Interviewer: The target is the iron-sulfur cluster insertion protein ErpA.

Target sequence: MADHIASTAQDASPQTATAQASVELSDAAVRRIARILSSEPAGTSLRISVEGGGCSGFQYKYDLVTEQEEGDIVLARDGASVLVDPVSLQYMEGAVIDFVDDLMGQSFQIRNPLATAGCGCGTSFAI

Starting minibinder: PPPPRVREGILNVRWKHAGRVRLFIVDYPDGRRTYSLMALNRDGEPVTLRVTVPASLSEARTIRRLLRILRDLVN

This is the structural model for those sequences.
């Protein structure tokens, strides 16, 4: 029961284990997505993917789907159901899907730590 | 098989940060139709919303439904 060796065992802790960095939904995004999906057919999810064709090479796309594709990452919380394409996840690891509601307006924003550049329009990113 | 048929257009809206929605409609040989609506959000970024439904569903009602959802995504 006694802990008499300070700090050396904790320094060996594997904090470097595979961070399966997943895409996260902010609480605000969860609430808004749940509201959107509440008026859709039962089983509808918002599917998010990264596709080519943006100014900087990539851009985000949204699909309303009633079927999950094999390998999709599922973010389901409090009535919000979001799917992320597994290929797209490689470009979104660690991203936070947020919903911003301030005096300037309301919008979904994706905070993507992998993005290194954007175009002047702000909807494309490079890695 | 024959190529998908594509139509496009612009819808005028009076949203807080957007005045136009670009619309693409794709008809597939199997009787499915994909609607893609794109508008700029508050930061000037294009946001695209897509759905695939049977082509037999009302086009006008489907577009109105998607416009409500897209407005929530961008506005």
């Amino acid at each position: 029961m006694a802990d008499h060796i300070a700090s050396t065992a904790q320094d060996a802790s594997p904090q470097t284990a595979t961070a399966q960095a997943s895409v996260e939904l902010s609480d605000a995004a969860v609430r808004r997505i749940a509201r959107i999906l509440s008026s859709e057919p039962a089983g509808t999810s918002l599917r998010i993917s990264v596709e080519g064709g943006g100014c900087s090479g990539f851009q985000y796309k949204y699909d309303l789907v009633t079927e999950q594709e094999e390998g999709d990452i599922v973010l389901a919380r409090d009535g919000a159901s979001v799917l992320v394409d597994p290929v797209s996840l490689q470009y979104m690891e660690g991203a936070v899907i947020d919903f911003v509601d301030d005096l300037m307006g309301q919008s979904f924003q994706i905070r993507n730590p992998l993005a290194t550049a954007g175009c002047g329009c702000g909807t494309s990113f490079a890695i | 098989p024959p190529p998908p048929r594509v139509r496009e257009g612009i819808l005028n809206v009076r949203w807080k940060h957007a005045g136009r929605v670009r619309l693409f409609i794709v008809d597939y040989p199997d009787g499915r139709r994909t609607y893609s609506l794109m508008a700029l959000n508050r930061d000037g970024e294009p946001v695209t919303l897509r759905v695939t439904v049977p082509a037999s569903l009302s086009e006008a009602r489907t577009i109105r439904r998607l416009l409500r959802i897209l407005r929530d995504l961008v506005n």

Designer: All structures and outcomes here come from computed predictions of the interface, not from measurements.

Interviewer: The binder's Val74, in its helix, just grazes target Gln106 and Ser107. Does the V74E mutant gain or lose affinity?

Designer: It loses predicted affinity, and no reliable bound arrangement emerges. A charge may be poorly tolerated at this edge, though such light contacts explain little. The starting design remains the incumbent, our best so far.

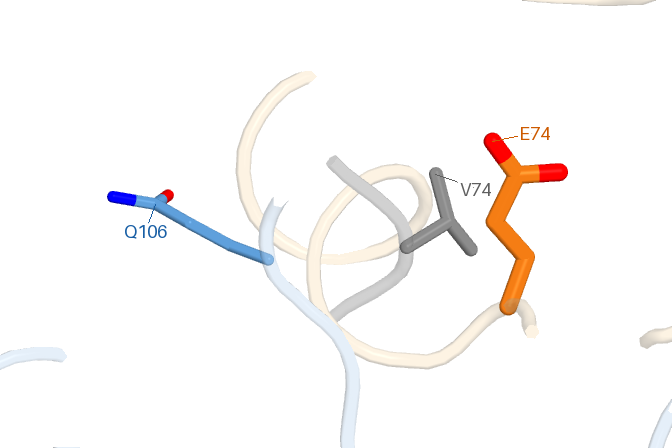
V74E beside target Gln106, with the old side chain gray, the new one orange and the target blue. Here and below, any dashes link polar atoms that lie close in one sampled model; the text follows the consensus of the predictions, so the two can differ.

Interviewer: Consider V51T, in the binder's fourth strand, where valine rests against target Leu64. Does it raise, lower or preserve binding?

Designer: It raises predicted binding. Threonine is similar in shape but carries a hydroxyl, and it hydrogen-bonds to the backbone of Leu64, which probably helps fasten the binder's strand to the target's. This mutant becomes the incumbent.

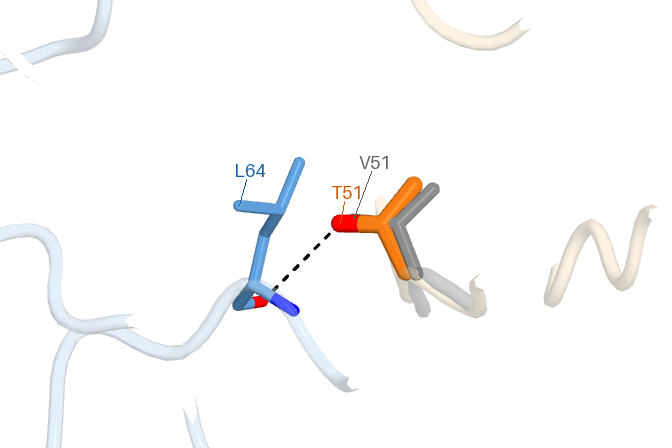
V51T with target Leu64.

Interviewer: Pro46, on the same binder strand, brushes target Gln59. Would binding be better or worse after P46Y?

Designer: Neither; it is predicted to be similar. Tyrosine also only skims Gln59, so its large ring seems to find nothing useful. The incumbent keeps proline.

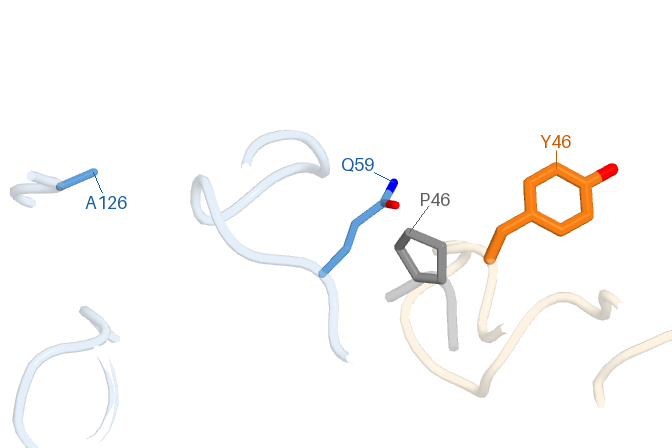
P46Y with target Gln59 and Ala126.

Interviewer: Leu70, in the binder's helix, has no consistent contact with the target. Is L70F bad news for binding?

Designer: No, good news: predicted binding rises sharply. Phe70 makes no lasting contact either, but binder Thr51 now nestles against target Leu64, while binder Asp72 meets target Phe99 and forms a backbone hydrogen bond with target Phe108. The larger ring may adjust how the helix sits within the binder. L70F is carried forward.

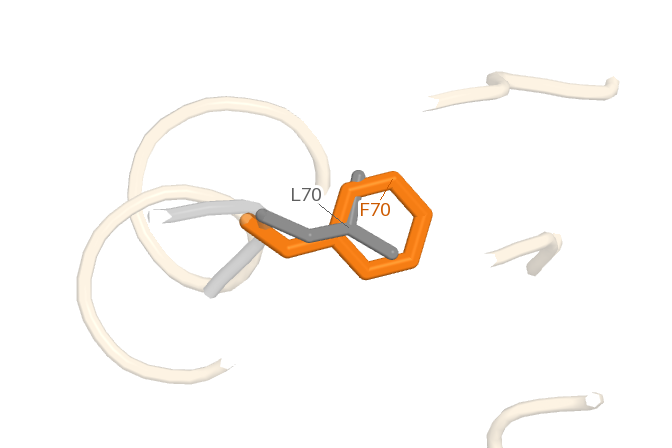
L70F, with no target residue near enough to draw.

Interviewer: The binder's loop residue Arg42 forms a salt bridge with target Asp102. Can R42N be regarded as beneficial?

Designer: No, it is predicted to be highly detrimental. Asn42 finds no stable partner, the binder shifts, and its Thr48 loses a backbone hydrogen bond to target Tyr60. Asparagine probably lacks the reach and charge to anchor this loop, so arginine stays.

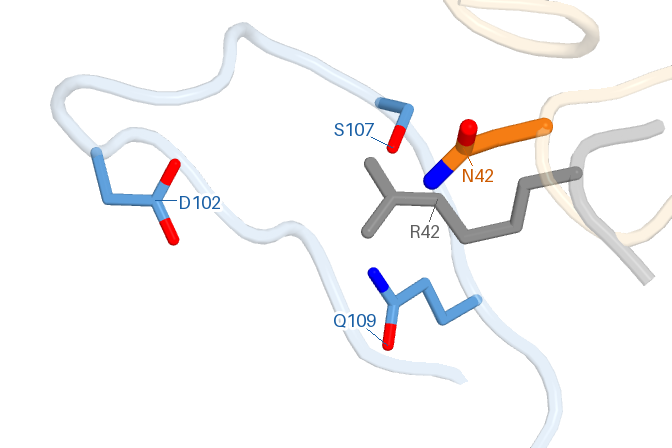
R42N with target Asp102, Ser107 and Gln109.

Interviewer: Leu49, in the binder's fourth strand, lies against target Tyr62. Tell me whether L49H gains or loses affinity.

Designer: It loses a great deal of predicted affinity. The binder adopts a different placement, with His49 holding nothing on the target. A polar ring seems a poor substitute for leucine against that aromatic surface. The incumbent stands.

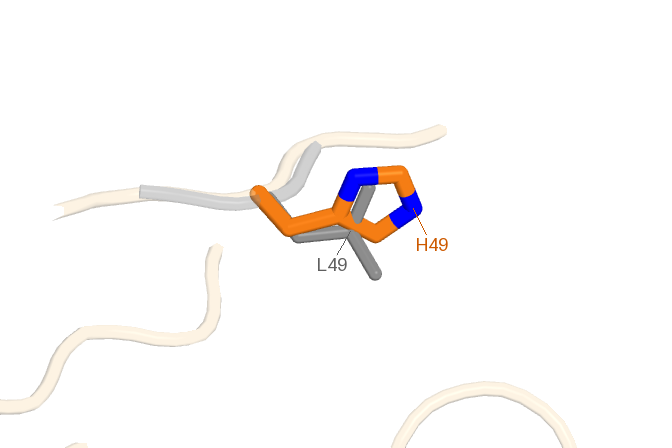
L49H, with the old binder overlaid on the new pose and no target residue close enough to show.

Interviewer: Its neighbour Arg50 makes backbone hydrogen bonds with target Tyr62 and Leu64, and lies against target Asp63 in a salt bridge. Does R50A raise, lower or preserve binding?

Designer: It lowers predicted binding severely, leaving no trustworthy placement. Alanine could still make the backbone bonds, so the lost side-chain interactions or its weaker preference for strands may be responsible. Arg50 is retained.

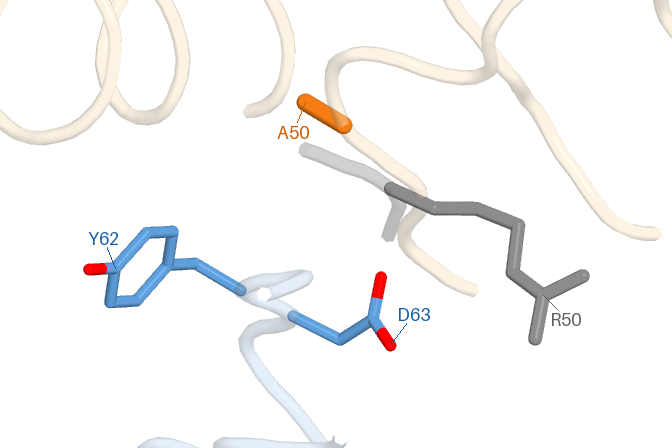
R50A with target Tyr62 and Asp63.

Interviewer: Neither Val6, in the binder's first strand, nor its loop residue Asp43 holds on to the target. Would binding be better or worse after V6R/D43N?

Designer: Better, by prediction. Arg6 makes no regular contact, and Asn43 only brushes target Ser56. The pair makes the binder more positive, which might suit this acidic target, but neither replacement can be credited alone. Both join the incumbent.

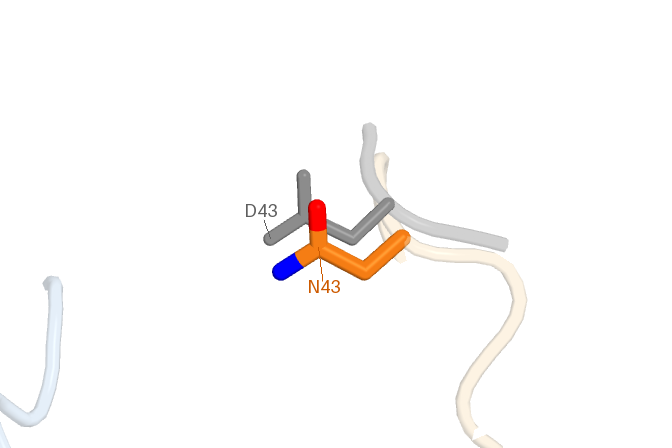
D43N, with no target residue within drawing distance.

Interviewer: Leu23, in the binder's second strand, has no settled target partner. Is L23Y bad news?

Designer: No, the prediction is neutral. Tyr23 has no partner either. Target Met104 trades contact with binder Lys16 for contact with binder Arg42, and binder Asn75 gains a hydrogen bond to the backbone of target Gln106. These changes may roughly cancel, and leucine stays.

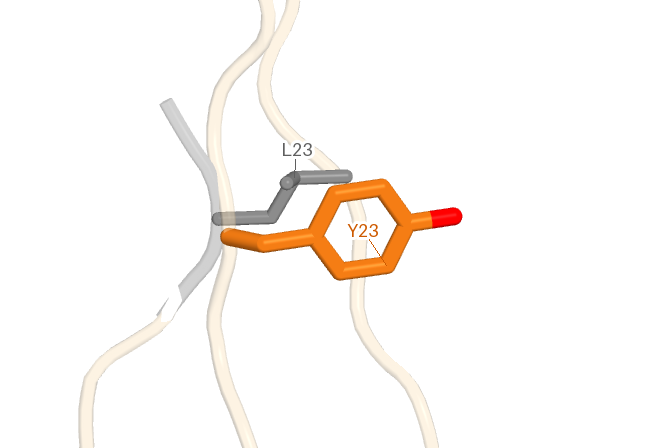
L23Y, with no target residue near enough to appear.

Interviewer: Back to binder Arg50, with its backbone bonds to target Tyr62 and Leu64 and its salt bridge to Asp63. Can R50F be regarded as beneficial?

Designer: No, it is strongly detrimental in the prediction, which gives no dependable complex. Phenylalanine is large and suits strands, so those properties seem insufficient. Like alanine, it offers nothing polar beside Asp63. The incumbent is unchanged.

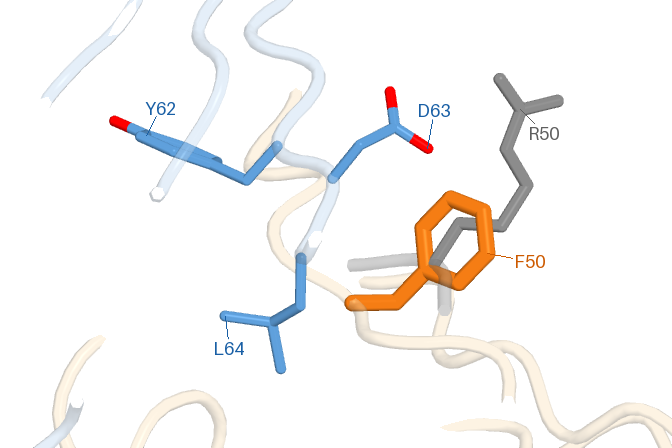
R50F overlaid on the earlier design's pose, with target Tyr62, Asp63 and Leu64.

Interviewer: Binder Leu49 still rests on target Tyr62. Does L49M gain or lose affinity?

Designer: Predicted affinity drops steeply, and the binder cannot be placed with confidence. Methionine is hydrophobic, so taken with histidine this suggests that the site depends on leucine's branched shape as well as its greasiness. Leucine remains.

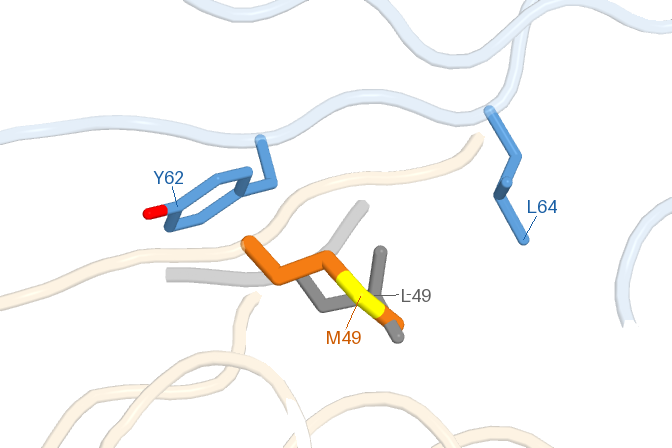
L49M with target Tyr62 and Leu64.

Interviewer: Consider E45R/R71P. Glu45, in the binder's fourth strand, sits against target Gly57 and Phe58 and hydrogen-bonds to the latter's backbone. Arg71, in the binder's helix, has no persistent contact. What happens to binding?

Designer: Modelled binding is much lower. Arg45 lets go, Pro71 meets target Gln106, and the binder shifts. Despite some new packing, its Pro46 loses a backbone bond to target Tyr60, and its Arg50 approaches the similarly charged target Lys61. Charge reversal or a proline-distorted helix could each be responsible. Neither replacement is kept.

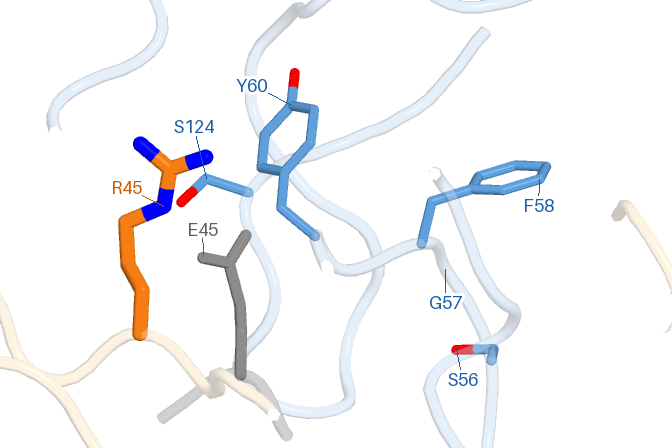
E45R with target Ser56, Gly57, Phe58, Tyr60 and Ser124.

Interviewer: Binder Arg50 pairs with target Asp63, while binder Thr51 touches and hydrogen-bonds to target Leu64. Would binding be better or worse after R50S/T51E?

Designer: Neither; it is expected to be similar. Ser50 loses the salt bridge but keeps the backbone bonds to target Tyr62 and Leu64. Glu51 still touches Leu64, without the hydrogen bond, and sits near the like charge of target Glu40. Binder Glu45 gains contact with target Tyr60.

So the salt bridge is dispensable in this pairing. Polar serine may fit where alanine and phenylalanine do not, or Glu51 may compensate. The incumbent stays.

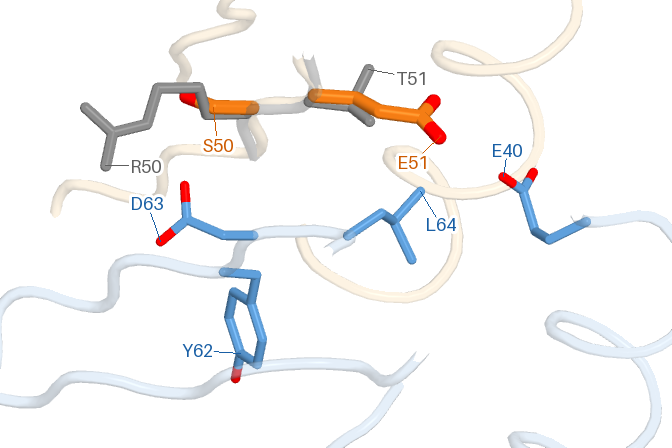
R50S/T51E with target Glu40, Tyr62, Asp63 and Leu64.

Interviewer: Thr62, in the binder's helix, makes no sustained target contact. Is T62V bad news?

Designer: Yes, predicted binding suffers. Val62 likewise stays out of the interface, and binder Thr48 even gains contact with target Lys61, so the contacts do not explain the loss. Threonine is retained.

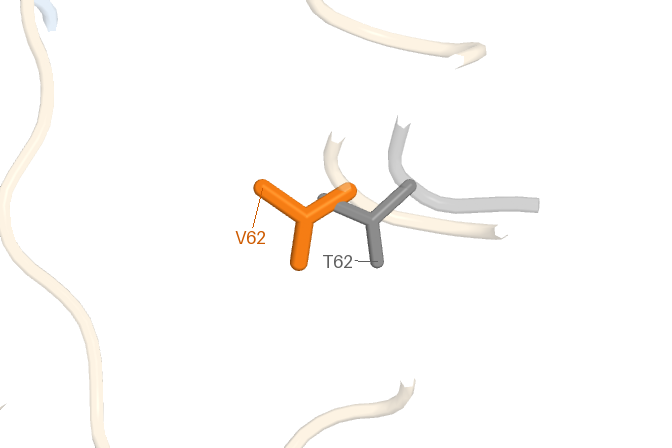
T62V, with no target residue close enough to draw.

Interviewer: On the binder's fourth strand, Glu45 holds target Gly57 and Phe58, and Thr48 shares backbone bonds with target Tyr60 and Tyr62. Can E45H/T48I be regarded as beneficial?

Designer: No, it is computed to be very damaging, with no convincing bound arrangement. Both mutants that replace Glu45 fare badly, which hints that it matters, but each carries a second replacement. This pair is dropped.

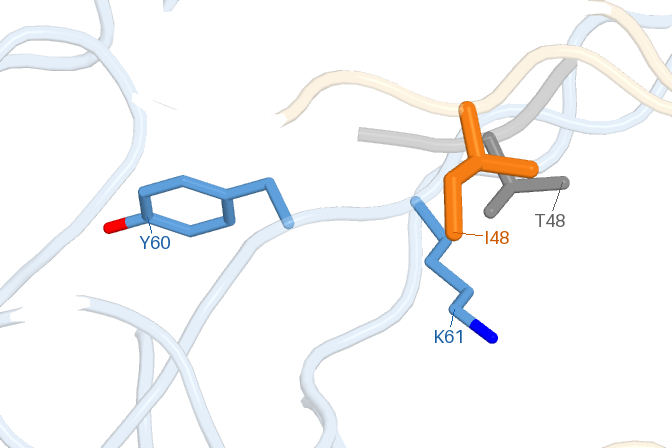
T48I with target Tyr60 and Lys61.

Interviewer: In the present incumbent, Pro46 leans on target Gln59 and shares a backbone bond with target Tyr60. Does P46Y gain or lose affinity here?

Designer: It loses predicted affinity heavily. Tyr46 merely grazes target Phe58, Gln59 and Tyr60, and packing contacts with target Met104, Leu64 and Phe99 disappear. The same replacement is neutral in the earlier design, probably because proline contributes little there. Here it has a close fit to lose, and it stays.

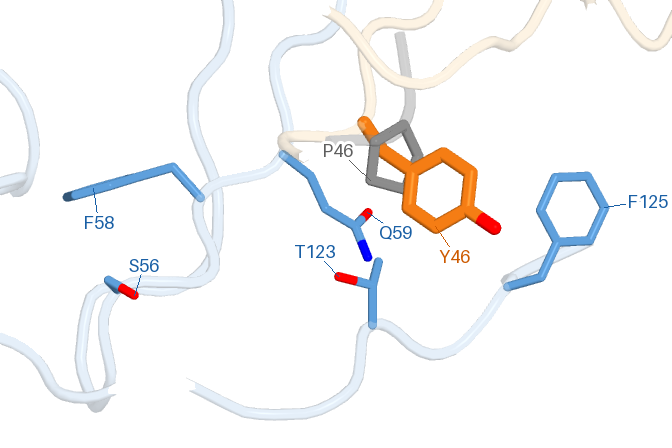
P46Y with target Ser56, Phe58, Gln59, Thr123 and Phe125.

Interviewer: Consider N41F, in the binder's third strand, where asparagine lightly meets target Tyr60. Does it raise, lower or preserve binding?

Designer: It greatly lowers predicted binding. Phe41 settles against target Cys121 and the binder moves. Its helix gains contacts, but its Pro46 loses target Gln59 and Tyr60, and its Lys16 no longer rests on target Met104. The bulky ring may pull the strand pairing out of place. It is not kept.

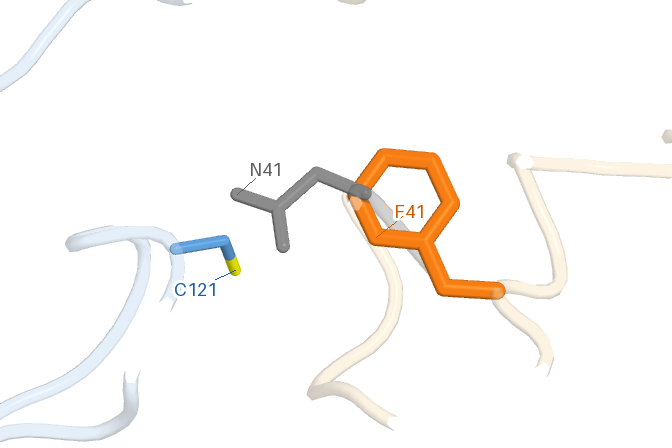
N41F with target Cys121, the old binder overlaid on the new pose.

Interviewer: Which design is best overall?

Designer: The incumbent carrying V6R/D43N/V51T/L70F. It is predicted to bind far better than the start, with a confidently modelled interface.

Final sequence: PPPPRRREGILNVRWKHAGRVRLFIVDYPDGRRTYSLMALNRNGEPVTLRTTVPASLSEARTIRRLLRIFRDLVN

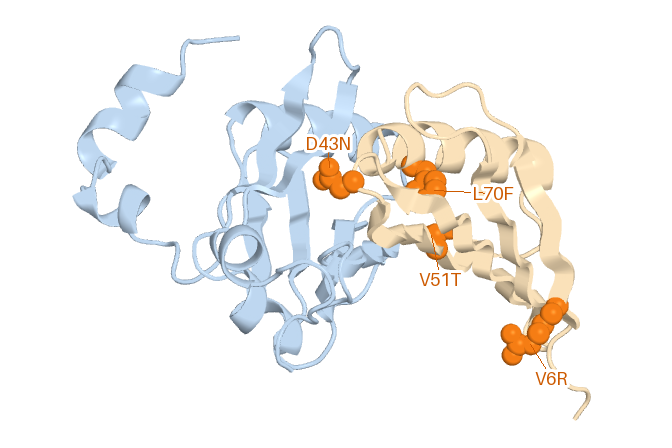
The final complex, with the target pale blue, the binder pale orange and the side chains of V6R/D43N/V51T/L70F as orange spheres.

Interviewer: What does this target want from a binder?

Designer: The predictions favor a strand, binder positions 45 to 51, paired along target Phe58 to Leu64. They favor glutamate at 45, though it is never varied alone, proline at 46, leucine at 49 against target Tyr62, and a small hydrogen-bonding threonine at 51. Position 50 seems to need a polar side chain: arginine, or serine when accompanied by Glu51.

The binder's helix adds salt bridges from Arg65 to target Glu40 and from Asp72 to target Arg32. Its hydrophobic Ile69 covers target Ile36, and its Leu73 covers target Tyr62 and Phe108, although no mutant probes these helix contacts. Away from direct contact, phenylalanine at 70 and threonine at 62 are preferred, as is the Arg6 and Asn43 pair. In the binder's loops, Lys16 holds target Leu103 and Met104, and the long Arg42 ends up hydrogen-bonded to target Ser107.

The predictions disfavor bulky aromatics at binder position 41 or a well-seated 46, histidine or methionine at 49, nonpolar side chains at 50, asparagine at 42 and glutamate at 74. Added contacts appear to be worth little when they cost the strand pairing.